Sequence changes in a minibinder against an Acetobacteraceae LPS-assembly lipoprotein

The target is an LPS-assembly lipoprotein from Acetobacteraceae, or possibly one domain of it.

Target sequence: MSSRRAILGLPLLALAGCGFRPMYGDSPRALATTRGLETVRVGLIPERNGQLMRRRLEERLGTGGALAQYDLRVGLGYGIEQQGFRRDGSPSRVRITATAQWYLYDTNVPPRLVMAGTERTFDAYNIPENQFFAADASRQATERRLVEQLSEDIVRRLAVRFEAGPPQAG

Starting binder sequence: SKEERKEQKKEIKQAIKNAKEPIKENKKNIKMLKKSGYSKEELKGAKRMQKFFKKELKELKKQLKSL

Structure prediction before any mutation:
């Protein structure tokens, strides 16, 4: 039989755990992972979609106030495939493959590579006949979805690595 | 130590190998943009990303040489 201390302590510990649980998980490893990701600074990424990606990465990493211990550099590349050609030779559909090549550096001088990876995804949009403006809006929306997916993929890769403790070069 | 240096060389060599792939893919994308008549701003953006990929490859090669 549990003691009076054990009975009272168990409910209090359970309530304290529930009350301090972060949205992403409450294990010591999950909390350490969250804190580690906050130390990742995202470098400037060129172009409008790069600015969107940087913003999404910073949001998901929690970057902003913590002293940076890592520098994340990301480059976006696209592959475009026109499909569904009409009799006049114009495409009716475009498939976009997006690739994010990323590098995580430490803060040494010079910086040393800690880890790197590649994330790839694809999406597509239709080009209705004689609807130029609608096609352009569809392209922009497709590119934004791709950037958001790649950003989630990068953060997932980093989170998995940080669960094993802060990564180091070497 | 010699063991740590050998492991780091292996990791950097793998990163160099992987860094070449986006350069090849983006070169194909640049050719397709030219062929399909995409805007000069889109082409300029793709060329800017090519410079990023090549800069990172050059940095990785420099780190390998220093080991």
């Amino acid at each position: 039989m549990s003691s009076r201390r054990a009975i009272l302590g168990l409910p209090l510990l359970a309530l304290a755990g529930c009350g301090f649980r972060p949205m992403y998980g409450d294990s010591p490893r999950a909390l350490a992972t969250t804190r580690g990701l906050e130390t990742v600074r995202v470098g400037l990424i060129p172009e409008r979609n790069g600015q969107l990606m940087r913003r999404r990465l910073e949001e998901r990493l929690g970057t902003g106030g913590a002293l940076a211990q890592y520098d994340l550099r990301v480059g976006l590349g696209y592959g475009i495939e026109q499909q569904g050609f009409r009799r006049d030779g114009s495409p009716s559909r475009v498939r976009i493959t997006a690739t994010a090549q990323w590098y995580l550096y430490d803060t040494n001088v010079p910086p040393r590579l800690v880890m790197a990876g590649t994330e790839r995804t694809f999406d597509a949009y239709n080009i209705p006949e004689n609807q130029f403006f609608a096609a352009d809006a569809s392209r922009q929306a497709t590119e934004r979805r791709l950037v958001e997916q790649l950003s989630e993929d990068i953060v997932r890769r980093l989170a998995v690595r940080f669960e094993a403790g802060p990564p180091q070069a070497g | 130590s010699k063991e740590e240096r050998k492991e780091q060389k292996k990791e950097i060599k793998q990163a160099i190998k992987n860094a070449k792939e986006p350069i090849k893919e983006n070169k194909k994308n640049i050719k397709m943009l030219k062929k399909s008549g995409y805007s000069k701003e889109e082409l300029k953006g793709a060329k800017r990303m090519q410079k990023f990929f090549k800069k990172e490859l050059k940095e990785l090669k420099k780190q390998l040489k220093s080991l």

All structures and outcomes described here are predicted by a model, and none has been measured in an experiment.

Step 1. Changing E to D at position 25, in the binder's first helix, is predicted to be neutral. The shorter side chain keeps the negative charge and still forms a salt bridge with target R120, which probably explains the tolerance. Binder M32 loses its contact with target I80 at no evident net cost. The starting design remains the current lead.

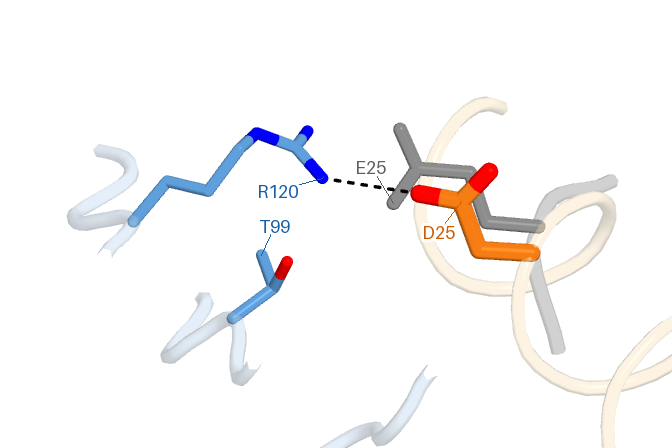
E to D at binder position 25 beside target T99 and R120, with the old side chain in gray, the new one in orange and target residues in blue. The close-ups each come from a single predicted structure, whose polar contacts are dashed; some don't hold up in repeat predictions, and the text doesn't count them.

Step 2. With E to L at position 56, in the second helix, predicted affinity falls sharply. In the current lead, E56 forms a salt bridge with target R73, lies against target Y103 and hydrogen-bonds to target Y105. Leucine offers neither a charge nor a hydrogen-bonding group, a likely reason why the model cannot place this variant reliably. The change is dropped.

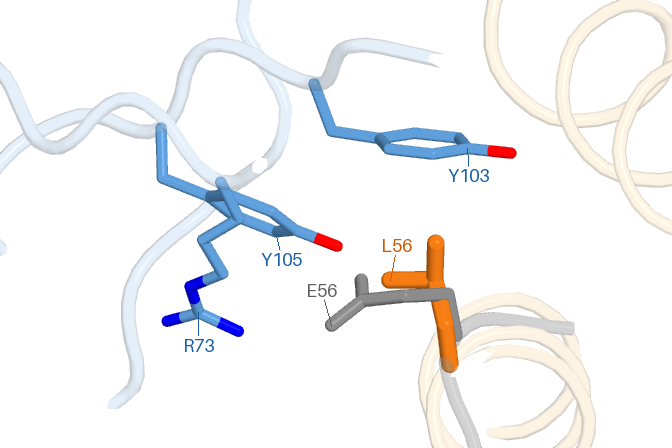
E to L at binder position 56, with target R73, Y103 and Y105.

Step 3. The change of E to Y at position 25 is disfavored by the calculation. The new ring rests against target Y78, G79 and T97 and hydrogen-bonds to T97, but the salt bridge to target R120 is gone. Since aspartate is tolerated here, a negative charge appears to be worth more than the added packing. E25 stays.

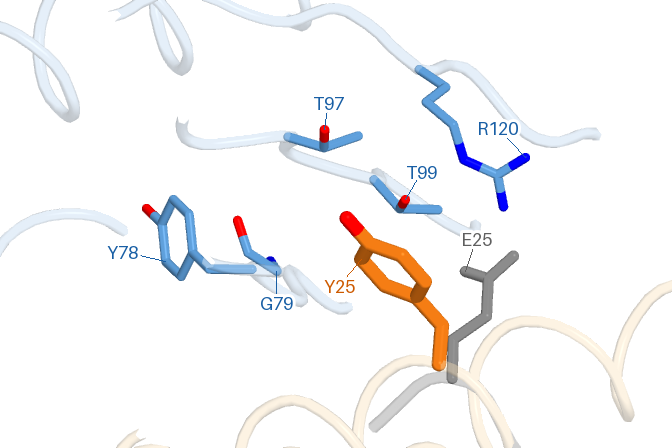
E to Y at binder position 25, with target Y78, G79, T97 and R120.

Step 4. A binder carrying E to P at position 56 is far less likely to bind, by the model, and has no dependable predicted complex. Proline cannot reproduce the polar contacts of glutamate with target R73 and Y105. It also lacks a backbone amide hydrogen and may distort the second helix. The current lead is unchanged.

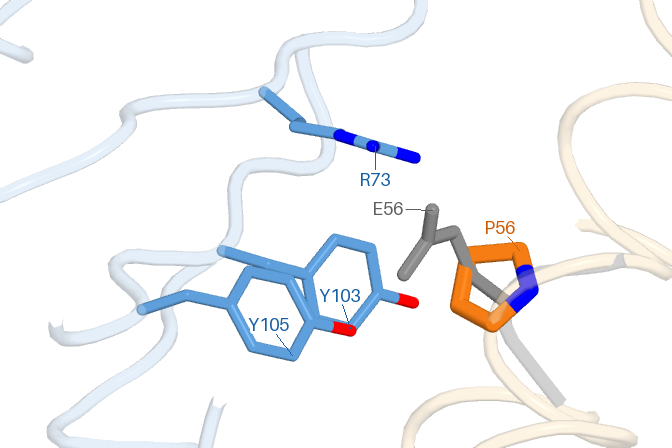
E to P at binder position 56, with target R73, Y103 and Y105.

Step 5. Three changes come together: Y to M at position 38 in the connecting loop, and M to K at position 49 and E to Y at position 56 in the second helix. The modelled interaction gets much weaker, and the binding geometry becomes uncertain. Beforehand, binder Y38 touches target I80, and binder M49 covers target P46, G75 and L76. A charge on that nonpolar patch and the loss of the acid facing target R73 could both be costly, but their effects cannot be separated. None of the changes is kept.

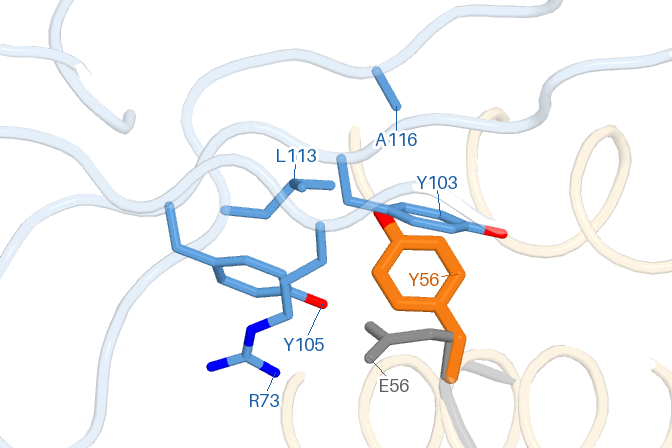
E to Y at binder position 56, overlaid on the earlier design's pose, with target R73, Y103, Y105 and L113.

Step 6. The combination of A to R at position 19 in the first helix with E to K at position 42 and E to A at position 56 in the second is predicted to be strongly deleterious. In the current lead, A19 only grazes target Y103, while E42 and E56 pair with target R139 and R73, respectively. The variant has no reliable placement, perhaps because it removes acids and adds positive charge opposite these arginines. No single change can be blamed, and all are discarded.

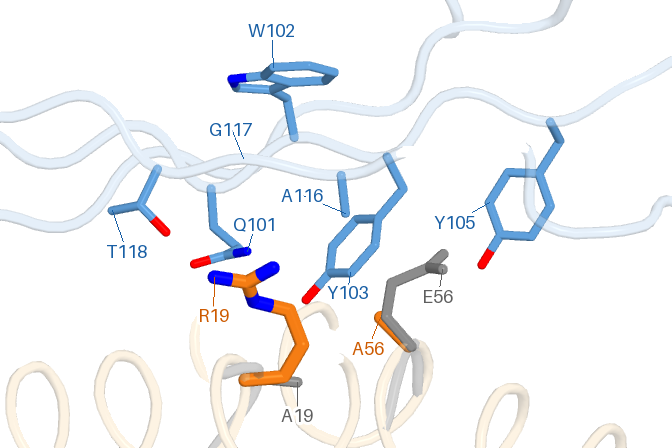
A to R at binder position 19 and E to A at position 56, overlaid on the earlier design's pose, with target Q101, Y103, Y105 and A116.

Step 7. Predicted affinity falls with F to M at position 52, in the second helix. The original ring lies across target R73, V74, G75 and Y103, whereas the methionine variant cannot be positioned with confidence. Glycine leaves the target strand's backbone exposed, and a flat ring plausibly covers it better than a flexible chain. F52 is retained.

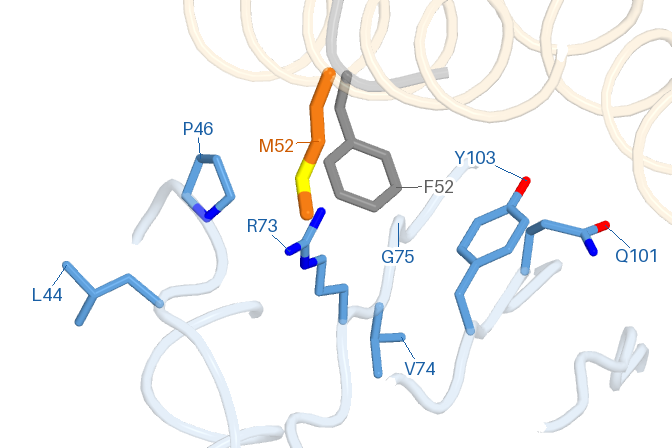
F to M at binder position 52, with target R73, V74, G75 and Y103.

Step 8. The calculation strongly disfavors E to V at position 56, and again no trustworthy complex emerges. Valine is a poor helix former, but leucine suits helices and also fares badly. The simplest shared explanation is the loss of the carboxylate that engages target R73 and Y105. The starting design is still the current lead.

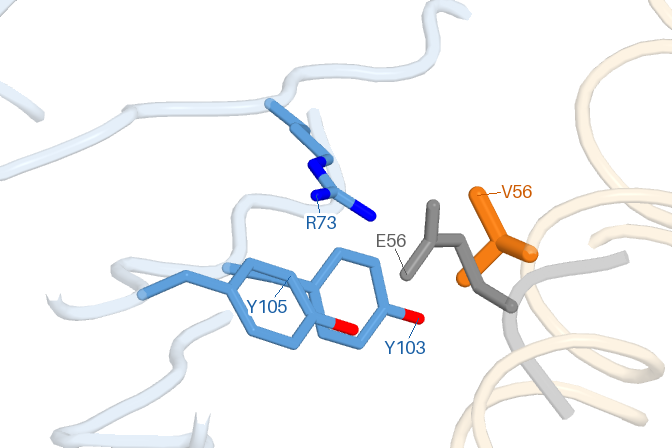
E to V at binder position 56, with target R73, Y103 and Y105.

Step 9. With Q to Y at position 8, early in the first helix, predicted affinity rises. Glutamine touches only target G170. Tyrosine keeps that contact, extends it to target R112 and A169, and hydrogen-bonds to the backbone of target L113. A broad ring with a polar tip seems well suited to bridging these loop residues. This variant becomes the current lead.

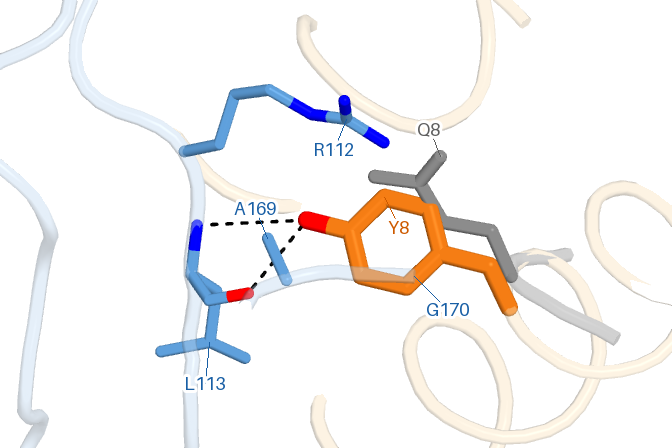
Q to Y at binder position 8, with target R112, L113, A169 and G170.

Step 10. Changing A to T at position 19 makes the design more likely to bind, by the model. Where alanine only brushes target Y103, threonine forms a hydrogen bond, and gaining it with little extra bulk may account for the benefit. Elsewhere, binder N18 gains a backbone hydrogen bond with target Q101, and binder F53 meets target L76 and Q101. Binder I12 and N29 lose their contacts with target L113 and Y78, respectively. T19 is carried forward with Y8.

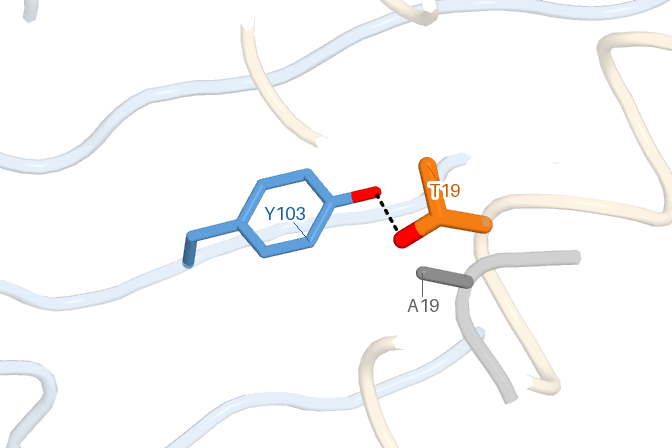
A to T at binder position 19, with target Y103.

Step 11. Near the end of the second helix, E to M at position 59, L to F at position 60 and Q to K at position 63 are made together. Predicted affinity falls steeply. In the current lead, E59 rests on target Y105, L60 sits against target Y103 and L113, and Q63 touches target R112 while hydrogen-bonding to the backbone of target P111 and L113. The variant's placement is unresolved, so crowding by the larger ring and loss of the glutamine amide are only possible causes. All three changes are set aside.

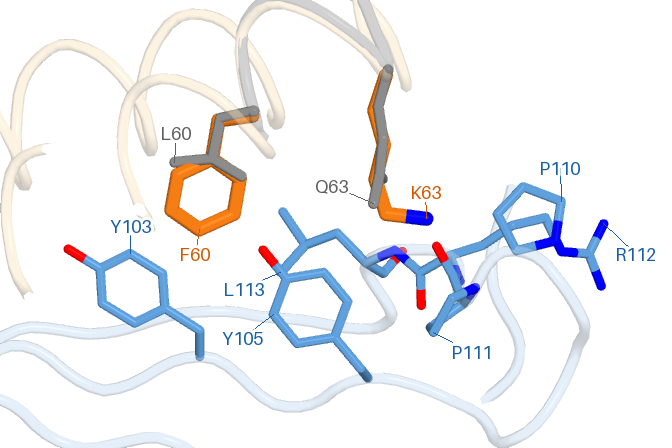
L to F at binder position 60 and Q to K at position 63, overlaid on the earlier design's pose, with target Y103, Y105, P111, R112 and L113.

Step 12. In the binder's loop, Y to I at position 38 is predicted to be beneficial. By this stage Y38 has no persistent contact with the target, and isoleucine makes none either. Binder M49 newly touches target E47, but the contacts do not clearly explain the gain. I38 joins the current lead.

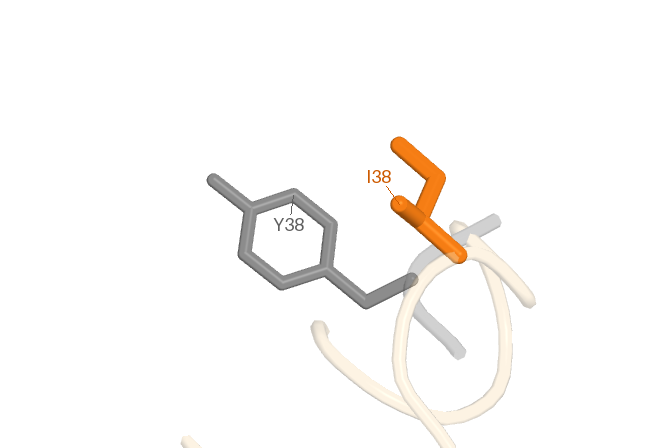
Y to I at binder position 38, with no target residue near enough to be drawn.

Step 13. This step combines E to L at position 11 in the first helix with E to T at position 42 and G to S at position 45 in the second. The modelled interaction gets weaker. Binder L11 reaches target L113, V114 and M115, where glutamate had no lasting contact, and binder S45 settles against target E47. Binder T42, however, gives up the salt bridge to target R139. Elsewhere, binder R48 gains a salt bridge with target E47, while binder M49, L60 and Q63 lose contact with target E47, L113 and R112, respectively. The step does not isolate a cause, and the variant is not kept.

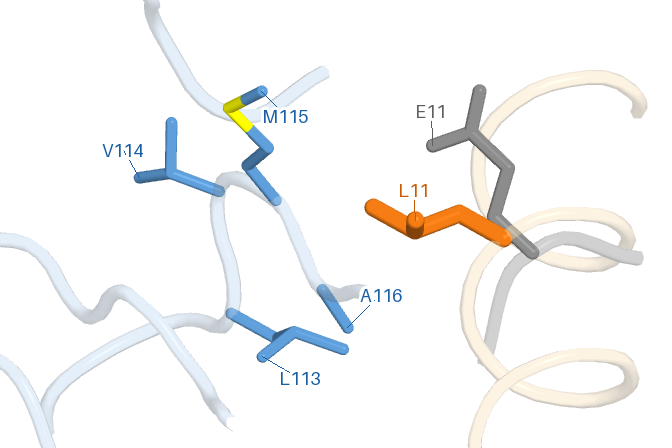
E to L at binder position 11, with target L113, V114, M115 and A116.

Step 14. On its own, G to S at position 45 is strongly disfavored by the calculation. Glycine only skims target P46 and E47, whereas serine lies against E47. Binder R48 again pairs with target E47, but binder N18, M49 and F52 lose contacts with target Q101, E47 and P46, respectively. Even a small side chain here may shift how the binder sits. The milder loss in step 13 suggests that the other two changes together partly offset this one. G45 stays.

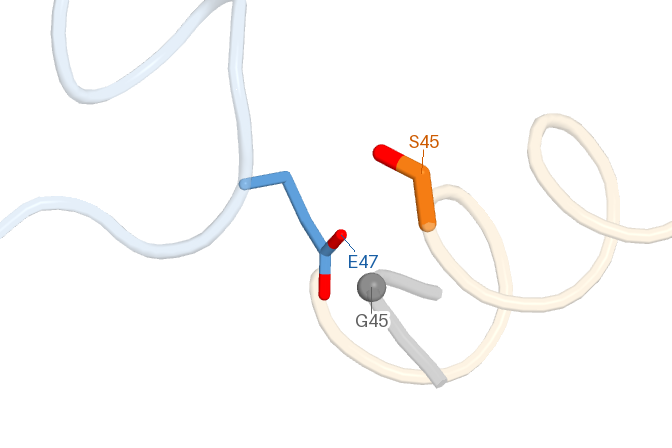
G to S at binder position 45, with target E47.

Step 15. With E to A at position 4 in the first helix, plus M to F at position 49 and F to L at position 53 in the second, the modelled interaction gets stronger. Position 4 makes no stable contact before or after. Binder F49 keeps methionine's contacts with target G75 and L76 and trades target P46 and E47 for G77 and Q101. Binder L53 keeps target Q101 but leaves G75, so the ring at 49 may take over covering this flat strand. Binder I12, E25 and N29 regain their contacts with target L113, R120 and Y78, respectively, while binder F52 leaves target P46. The credit belongs to the set, and all three changes are adopted.

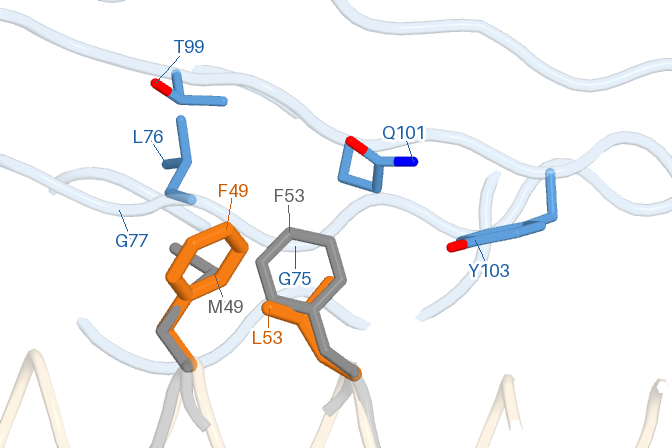
M to F at binder position 49 and F to L at position 53, with the old binder overlaid on the new pose beside target G75, L76, G77 and Q101.

Step 16. After T to Y at position 19, the design is much less likely to bind, by the model. Tyrosine contacts target Q101, Y103 and A116 but lacks threonine's hydrogen bond to Y103. Binder Y8 and E42 gain contacts with target R112 and I80, while binder N18, E59 and L60 lose theirs with target Q101, Y105 and Y103, each in that order. The large ring probably displaces its neighbors from the target's sheet. T19 is retained.

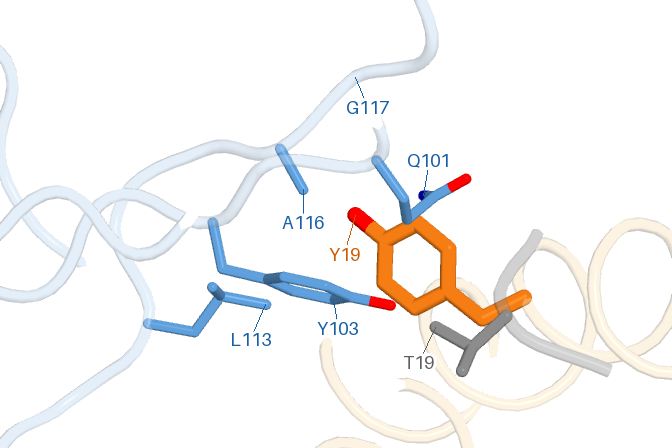
T to Y at binder position 19, with target Q101, Y103, L113 and A116.

The best design overall is the one from step 15, which differs from the start by A4, Y8, T19, I38, F49 and L53. It is far more likely to bind than the starting design, by the model, and its interface is predicted with confidence.

Final binder sequence: SKEARKEYKKEIKQAIKNTKEPIKENKKNIKMLKKSGISKEELKGAKRFQKFLKKELKELKKQLKSL

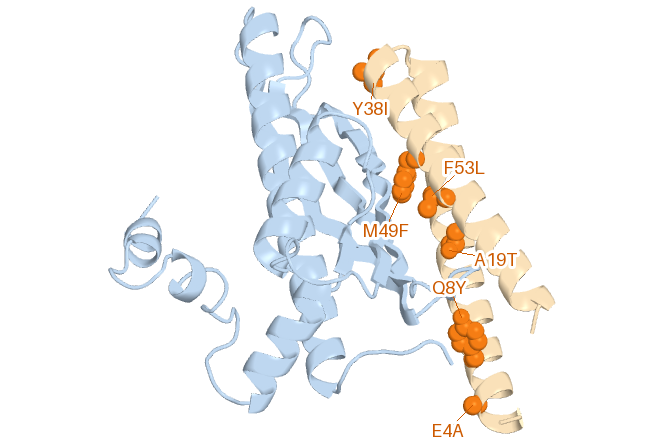
The whole final complex, with the target in pale blue, the binder in pale orange and the side chains that differ from the start as orange spheres.

Against this target, the predictions favor two helices that cover the exposed strands with nonpolar side chains and meet the arginines with acids. The clearest preference is for glutamate at binder position 56, facing target R73, Y103 and Y105. At position 25, either acid serves opposite target R120. The strand around target G75 suits phenylalanine at binder position 52, with F49 and L53 supported only as part of a combined change.

The calculations also favor tyrosine at binder position 8 against the target's loops, a small hydrogen-bonding threonine at 19, glycine at 45 and, for unclear reasons, isoleucine at 38. Binder E59, L60 and Q63, beside target Y105 and the P111 to L113 loop, are best kept, although they are changed only as a group. The predictions argue against removing the acid at 25 or 56, replacing the ring at 52, putting a bulky residue at 19 or adding even a serine side chain at 45. Extra packing tends to be disfavored when it costs a salt bridge or hydrogen bond.